Engineer: A tryptophan sits on a strand at the site we are considering on glutathione-specific gamma-glutamylcyclotransferase.

The target sequence is: MDRAMEPAVLESKLSESETKFLWVFGYGSLCYKPGFEFNKAILGFVNGFQRRFWQGNVTHRGTKEQPGRVATLIEDSDGVVHGVAYAISGEAAIPYLNHRECQQGGYIAKIVDFHSEKGECFKVMIYVACPANEHWLGDSEIDDIAGEIISSKGPSGHNVEYLIRLAEFMRLHFPGKHDAHLFSLEDRVLALVKENQMCLDTLMGSGEGCITFIRRANSRETSPTQDRRNGRQDTFEGTTEGSSSRLRCLNI

The starting minibinder, 88 residues long, is: GDDFDLDDLDDGDLSEEAWQIMLLILIKMMQKAKELGRPLTPEDVREILEEVAREFPDFDPSEFDPEEMAKVRTYRQARRYFLRLLRR

Folding the sequences together gives this model.
């Protein structure tokens, strides 16, 4: 008798082995709008890089005629970049990587050490723009970058929203942490919005699809919500308000 | 015989770090082949392995056979190759 009669049992065993994760580090819009399903999210940082709005974007935050400015990382041995590490299951990882390779040119993948706020250290994959790519804009004066940001919009919304949400993420989750480029750029953009009599609420849009992380108390006893009976593990811990229809309470 | 296509999504024998490095190498090979418009040669693979080694002190590119790696086309083939190396 042959043994070719066990596909259902094999499939059950494979689902248990799906606990292996691809860890991906977000440092731009992934910090507030990952756009993929994930199993875990951890706040933390990577060393050896600085965040810079040196990458052009013609698909989501701008057009070919008016490219947007989005974040990338540049190497700097003294640099630190704060962001989010996302765990993607093994079954989801291959489609994610294929999407990245098919949909976006000009990025290179790297694996680097990620450091959580709890002191964990583990490998994460990052995608950074290659300076030779066709949409590389490079360094420029803060005033000039800010001017480009207020002038650009695409299917994902206005380029101002991208910047402001990233700055809000940093203030909320990494208060007091340094990122002079990001916050100087935010200050200038907000000044230009006011000077040009633009409506910030209109530029920010509805925030649909954005997520907000909610910090738990450091003690297990100070974190329980009264909705334990109804909630899933990733439901909100008492936060239901906001412009986003998807608020997620994740362990940070 | 390749009854192992069902294993393309399962990597239970590799550590998470090794699995992520394997994925990185595959991505670099795919990007390089697309850039060159041709299959990779062993020399192309050597360059990729040396690039990875510069970023990972514990990664030893001399443990890899570039001629065998240049024949790798799929996730399953890469996983099998890495598992064979790590058993040694």
């Amino acid at each position: 008798m042959d043994r070719a009669m066990e596909p259902a049992v094999l499939e059950s065993k494979l689902s248990e082995s799906e606990t292996k994760f691809l860890w991906v580090f977000g440092y731009g819009s992934l910090c507030y709008k990952p756009g993929f399903e994930f199993n875990k999210a951890i706040l933390g940082f990577v060393n050896g890089f600085q965040r810079r709005f040196w990458q052009g974007n013609v698909t989501h935050r701008g057009t070919k005629e008016q490219p947007g400015r989005v974040a990338t990382l540049i190497e700097d041995s003294d640099g630190v970049v704060h962001g989010v590490a996302y765990a993607i299951s093994g079954e989801a990882a291959i489609p994610y990587l294929n999407h990245r390779e098919c949909q976006q040119g000009g990025y290179i993948a790297k694996i680097v050490d990620f450091h959580s706020e709890k002191g964990e250290c583990f490998k994460v994959m990052i995608y950074v723009a290659c300076p030779a790519n066709e949409h590389w804009l490079g360094d420029s004066e803060i005033d000039d970058i800010a001017g480009e940001i207020i002038s650009s919009k695409g299917p994902s919304g206005h380029n101002v929203e991208y910047l402001i949400r990233l700055a809000e993420f940093m203030r909320l989750h990494f208060p007091g942490k340094h990122d002079a480029h990001l916050f100087s750029l935010e200050d200038r953009v907000l000044a230009l919005v006011k000077e040009n009599q633009m409506c910030l609420d209109t530029l920010m849009g509805s925030g649909e699809g954005c997520i907000t992380f909610i910090r738990r108390a450091n003690s297990r006893e100070t974190s329980p919500t009264q909705d334990r009976r109804n909630g899933r593990q990733d439901t909100f811990e008492g936060t239901t308000e906001g412009s986003s229809s998807r608020l997620r309470c994740l362990n940070i | 015989g390749d009854d192992f296509d069902l294993d393309d999504l399962d990597d239970g024998d590799l550590s998470e770090e090794a699995w992520q490095i394997m994925l990185l190498i595959l991505i670099k090979m795919m990007q390089k082949a697309k850039e060159l418009g041709r299959p990779l040669t062993p020399e192309d693979v050597r360059e990729i392995l040396e690039e990875v080694a510069r970023e990972f002190p514990d990664f030893d590119p001399s443990e890899f056979d570039p001629e065998e790696m240049a024949k790798v086309r799929t996730y399953r083939q890469a996983r099998r190759y890495f598992l064979r190396l790590l058993r040694r």

Analyst: Every structure and effect on binding here is computed, not measured.

Engineer: The first trial changes binder phenylalanine 56 to asparagine. Does it bind more poorly than the start, as my colleague thinks?

Analyst: No, it is predicted to bind more strongly, and becomes the current lead. The loop phenylalanine rests against target Ile111 and Lys123, whereas asparagine only grazes Ile111. The binder shifts and its Ile21 meets that isoleucine, so removing the ring may let helix 1 settle better.

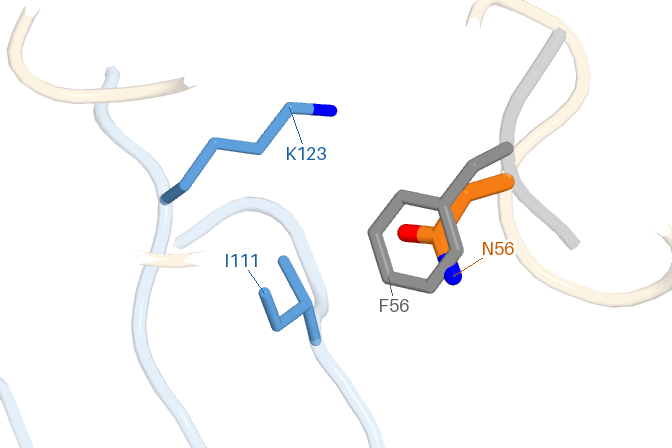
Phenylalanine 56 to asparagine, with the old side chain gray, the new orange, and target Ile111 and Lys123 blue. In every panel, a dashed line is a polar contact in that particular model; the text follows the consensus of the predictions, so the two can differ.

Engineer: With glutamine 20 to phenylalanine and leucine 23 to lysine, does it bind less or more avidly than the current lead?

Analyst: Far less avidly, by prediction. In helix 1, Gln20 hydrogen-bonds to the backbone of target Phe21 and Trp23, while binder Leu23 touches target Leu22. The variant cannot be placed reliably, so its contacts offer no explanation.

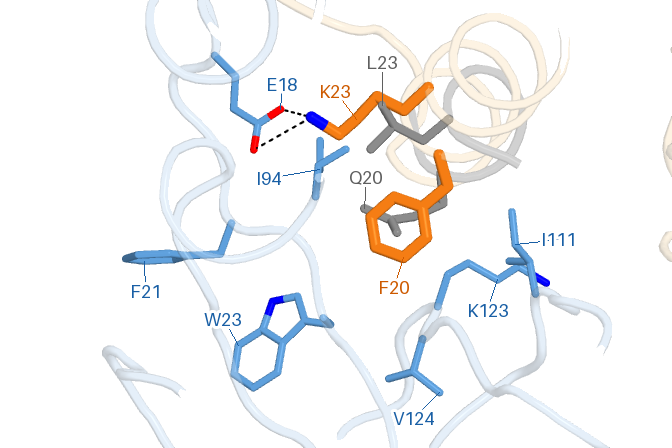
Glutamine 20 to phenylalanine and leucine 23 to lysine, with target Phe21, Trp23 and Ile94.

Engineer: Are alanine 33 to isoleucine and valine 72 to lysine expected to increase affinity?

Analyst: No, it is expected to stay about level, and the current lead stands. Neither position, in helix 1 and a loop respectively, holds a steady contact before or after, although binder Trp19 gains a hydrogen bond to the backbone of target Phe21.

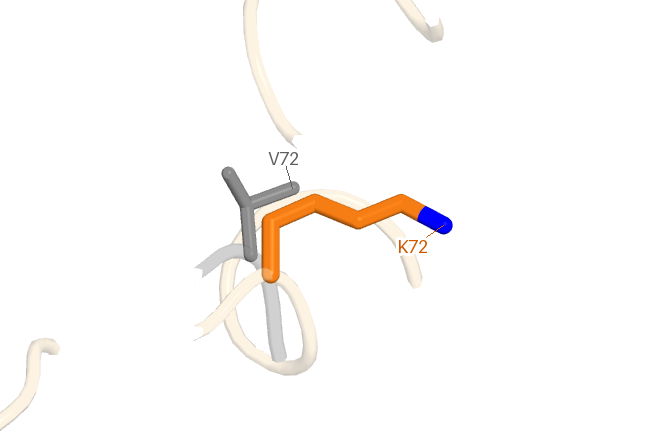
Valine 72 to lysine, with the old binder overlaid on the new pose and no target residue nearby.

Engineer: How does glutamate 16 to aspartate change affinity?

Analyst: It lowers predicted affinity. This helix 1 residue keeps its salt bridge to target Lys20 but loses its hydrogen bond to target Trp23. The shorter side chain probably cannot reach both.

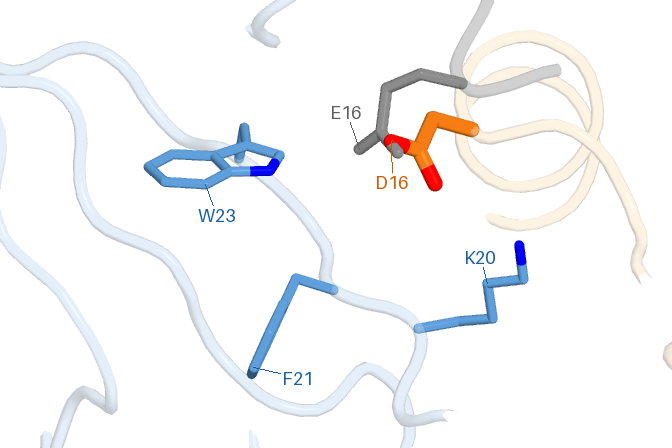
Glutamate 16 to aspartate, with target Lys20, Phe21 and Trp23.

Engineer: My colleague thinks tryptophan 19 to phenylalanine weakens binding. Is that true?

Analyst: Yes, the prediction agrees. The helix 1 tryptophan lies against target Leu14 and Lys20, while phenylalanine meets Lys20 and Phe21 in a shifted pose. The larger ring's reach may matter.

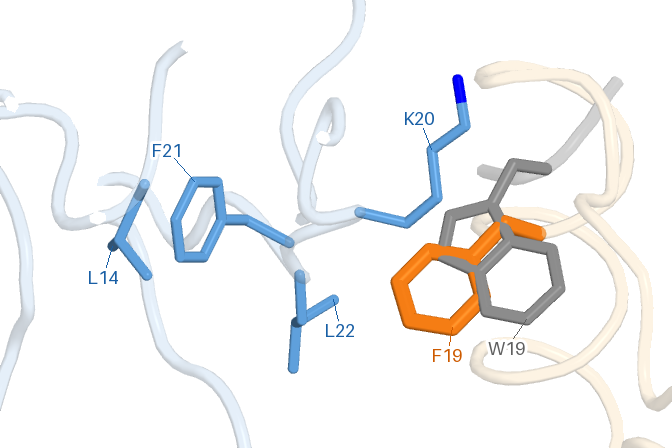
Tryptophan 19 to phenylalanine, with target Leu14, Lys20 and Phe21.

Engineer: Does the leucine 26 to tyrosine variant bind less or more avidly?

Analyst: More avidly, as modelled, and it becomes the current lead. Leucine has no lasting contact, but tyrosine reaches from helix 1 to target Ile94, plausibly covering hydrophobic surface. As the pose adjusts, binder Lys34 meets target Gln103, and binder Tyr75 meets target Gly90 and Glu91.

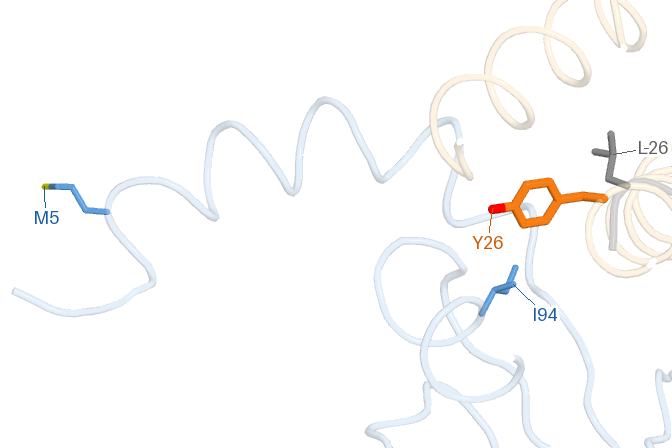
Leucine 26 to tyrosine, with target Met5 and Ile94.

Engineer: Should glutamine 20 to lysine with methionine 30 to valine increase affinity?

Analyst: No, a large decrease is expected. Lysine trades the backbone hydrogen bonds at target Phe21 and Trp23 for one at Lys123. Valine sits against target Asn98, which methionine only brushes. I suspect the lost bonds, but the two changes are not separated.

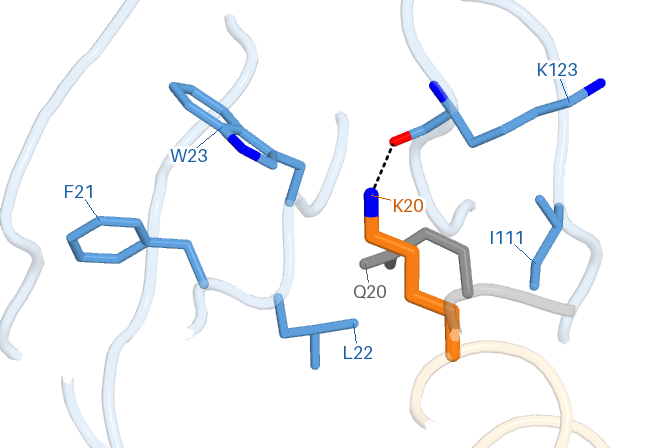
Glutamine 20 to lysine, with target Phe21, Trp23 and Lys123.

Engineer: How do glutamate 16 to aspartate and leucine 24 to isoleucine affect affinity?

Analyst: They lower it sharply in the prediction. Aspartate forms a salt bridge with target Lys20, which glutamate only skims in this lead. Isoleucine keeps leucine's contacts with target Ala109, Ile111 and Met125, but the binder moves and its Gln20 loses the bond to target Phe21. Aspartate alone costs less in an earlier lead, so isoleucine's branching may add strain in helix 1.

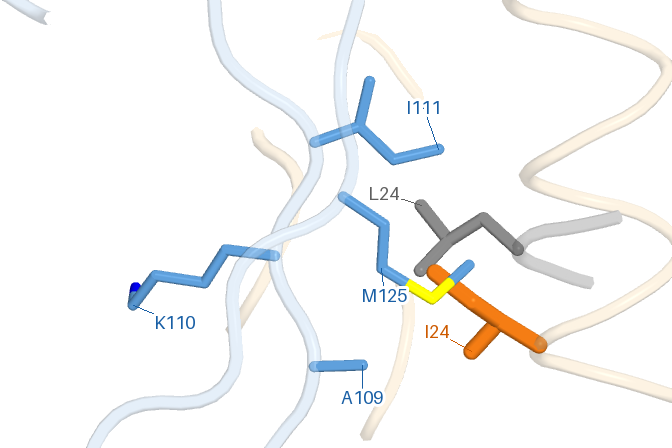
Leucine 24 to isoleucine, with target Ala109, Ile111 and Met125.

Engineer: Is my colleague correct that glutamine 20 to phenylalanine alone weakens binding?

Analyst: Yes, predicted binding is far weaker. The ring touches target Leu22, Ile111, Lys123, Val124 and Met125, but cannot make glutamine's hydrogen bonds. Binder Tyr26 and Ile27 also leave target Ile94. Hydrophobic contact apparently cannot replace that polar anchor.

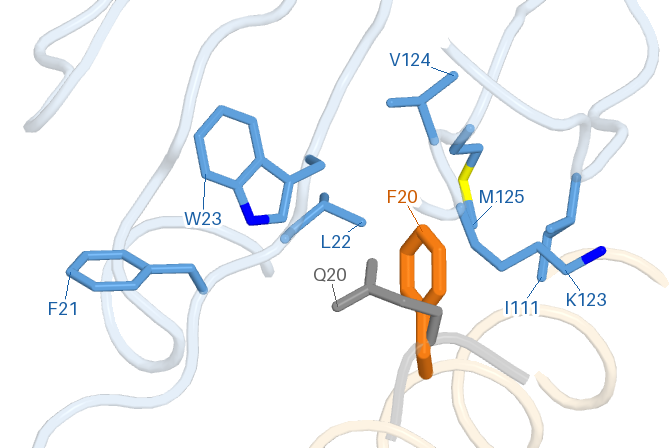
Glutamine 20 to phenylalanine, with target Phe21, Leu22, Trp23 and Met125.

Engineer: With glycine 12 to serine and isoleucine 27 to valine, is binding less or more avid?

Analyst: More avid, by prediction, and both enter the current lead. Loop position 12 has no stable contact either way. Valine keeps target Ile94 and Met125 and adds Tyr127. Binder Arg79 gains a bond to the backbone of target Ser17, while binder Lys34 leaves target Gln103. The smaller valine may fit better, though its effect is not isolated.

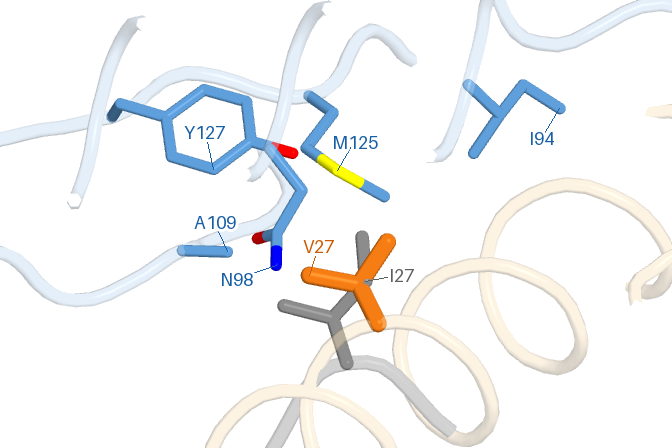
Isoleucine 27 to valine, with target Ile94, Met125 and Tyr127.

Engineer: Are glutamate 16 to leucine and tryptophan 19 to glutamate expected to raise affinity?

Analyst: No, a steep drop is expected. Leucine gives up the salt bridge to target Lys20 and the hydrogen bond to Trp23. The new glutamate still touches target Lys20 and adds Leu22, but binder Gln20 loses its bond to target Phe21. Either change could be responsible.

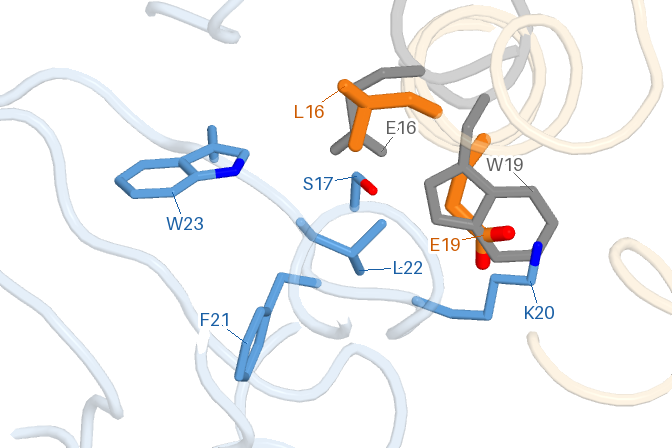
Glutamate 16 to leucine and tryptophan 19 to glutamate, with target Lys20, Leu22 and Trp23.

Engineer: What do glutamate 16 to asparagine and leucine 83 to phenylalanine do to affinity?

Analyst: They raise computed affinity, and both join the current lead. Position 16 leaves target Lys20 and Trp23 to hydrogen-bond with the backbone of Lys123. In helix 4, phenylalanine reaches target Ser17 and Glu18, where leucine has no steady partner. The pose shifts, shedding some contacts, while binder Asp2 pairs backbones with target Cys210 and Thr212. That strand pairing may contribute.

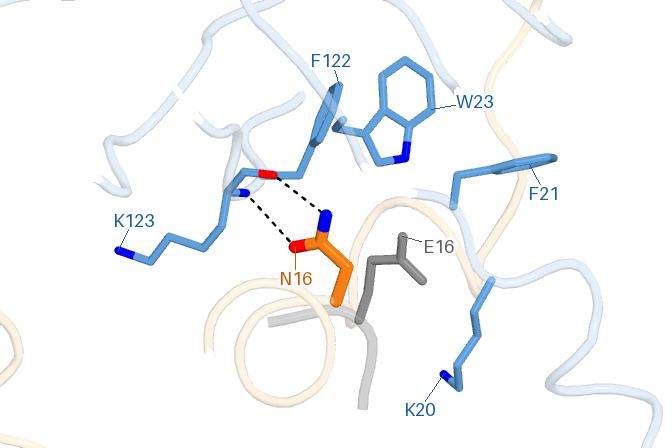
Glutamate 16 to asparagine, with target Lys20, Trp23 and Lys123.

Engineer: My colleague expects poorer binding from leucine 9 to tyrosine with glutamine 20 to arginine. Do you agree?

Analyst: Yes, it is predicted to be much poorer. The loop leucine nestles among target Trp23, Ile42, Glu120 and Phe122, whereas tyrosine finds no lasting contact. Arginine touches target Ile111 and Lys123 without glutamine's hydrogen bonds, and the binder adopts a different pose. Either replacement may be too large.

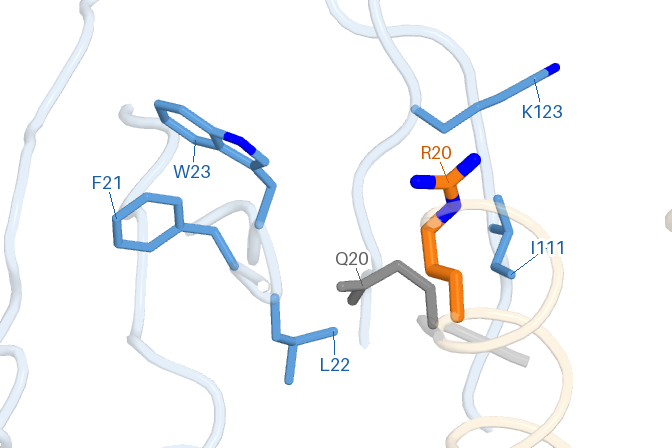
Glutamine 20 to arginine, with target Trp23, Ile111 and Lys123.

Engineer: With aspartate 7 to glutamate and phenylalanine 83 to leucine, does it bind less or more avidly?

Analyst: Less avidly, as modelled. The loop aspartate bonds to the backbone of target Ala41, while glutamate merely grazes target Lys40 and Ile42. Leucine loses target Ser17 and Glu18, and the binder's N-terminal contacts thin out. Both changes could contribute.

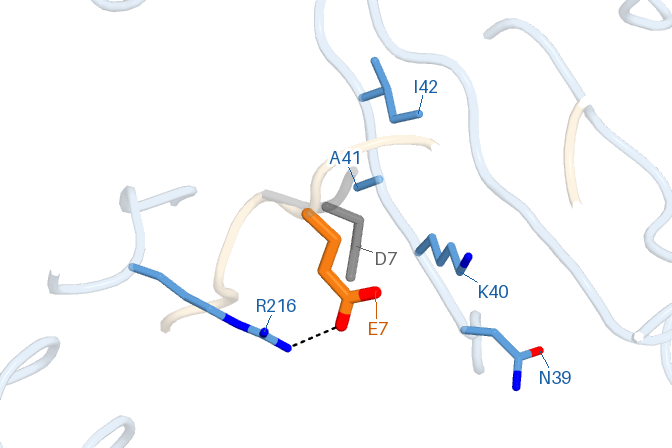
Aspartate 7 to glutamate, with target Lys40, Ala41 and Ile42.

Engineer: Should aspartate 7 to arginine with aspartate 13 to methionine increase affinity?

Analyst: No, a decrease is expected. Both loop positions disengage, losing the bonds to target Ala41, the contact with Trp23 and the salt bridge to Lys40. Removing negative charge beside that lysine is a plausible cause.

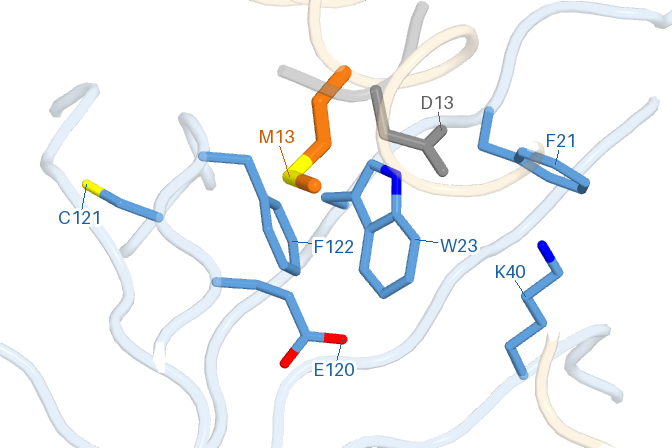
Aspartate 13 to methionine, with target Trp23 and Lys40.

Engineer: Which design is best overall?

Analyst: The one carrying Ser12, Asn16, Tyr26, Val27, Asn56 and Phe83. It is predicted to bind far better than the start, with a confidently modelled interface.

Its sequence is: GDDFDLDDLDDSDLSNEAWQIMLLIYVKMMQKAKELGRPLTPEDVREILEEVARENPDFDPSEFDPEEMAKVRTYRQARRYFFRLLRR

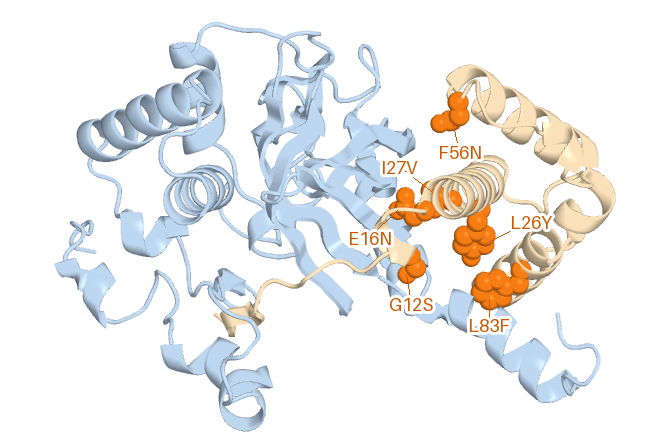
The final complex, with the target pale blue, the binder pale orange and side chains that differ from the start as orange spheres.

Engineer: What does this target want from a binder?

Analyst: The predictions favor glutamine at binder position 20, bonding to the target backbone at Phe21 and Trp23. Further along helix 1, they favor hydrophobic packing, with Leu24 and Val27 against target Met125 and Tyr26 reaching target Ile94. Tryptophan beats phenylalanine at binder position 19, and asparagine beats it at 56. Binder Asn16 and Phe83 are supported only as a pair, as are Ser12 and Val27.

The favored N-terminus pairs as a strand with target residues 210 to 214, tucks its Leu9 against target Trp23, and presents aspartates to target Lys40, Lys118 and Arg216. The predictions argue against aromatic or positively charged replacements for binder Gln20, aspartate at 16, and combinations that disturb the acidic loop.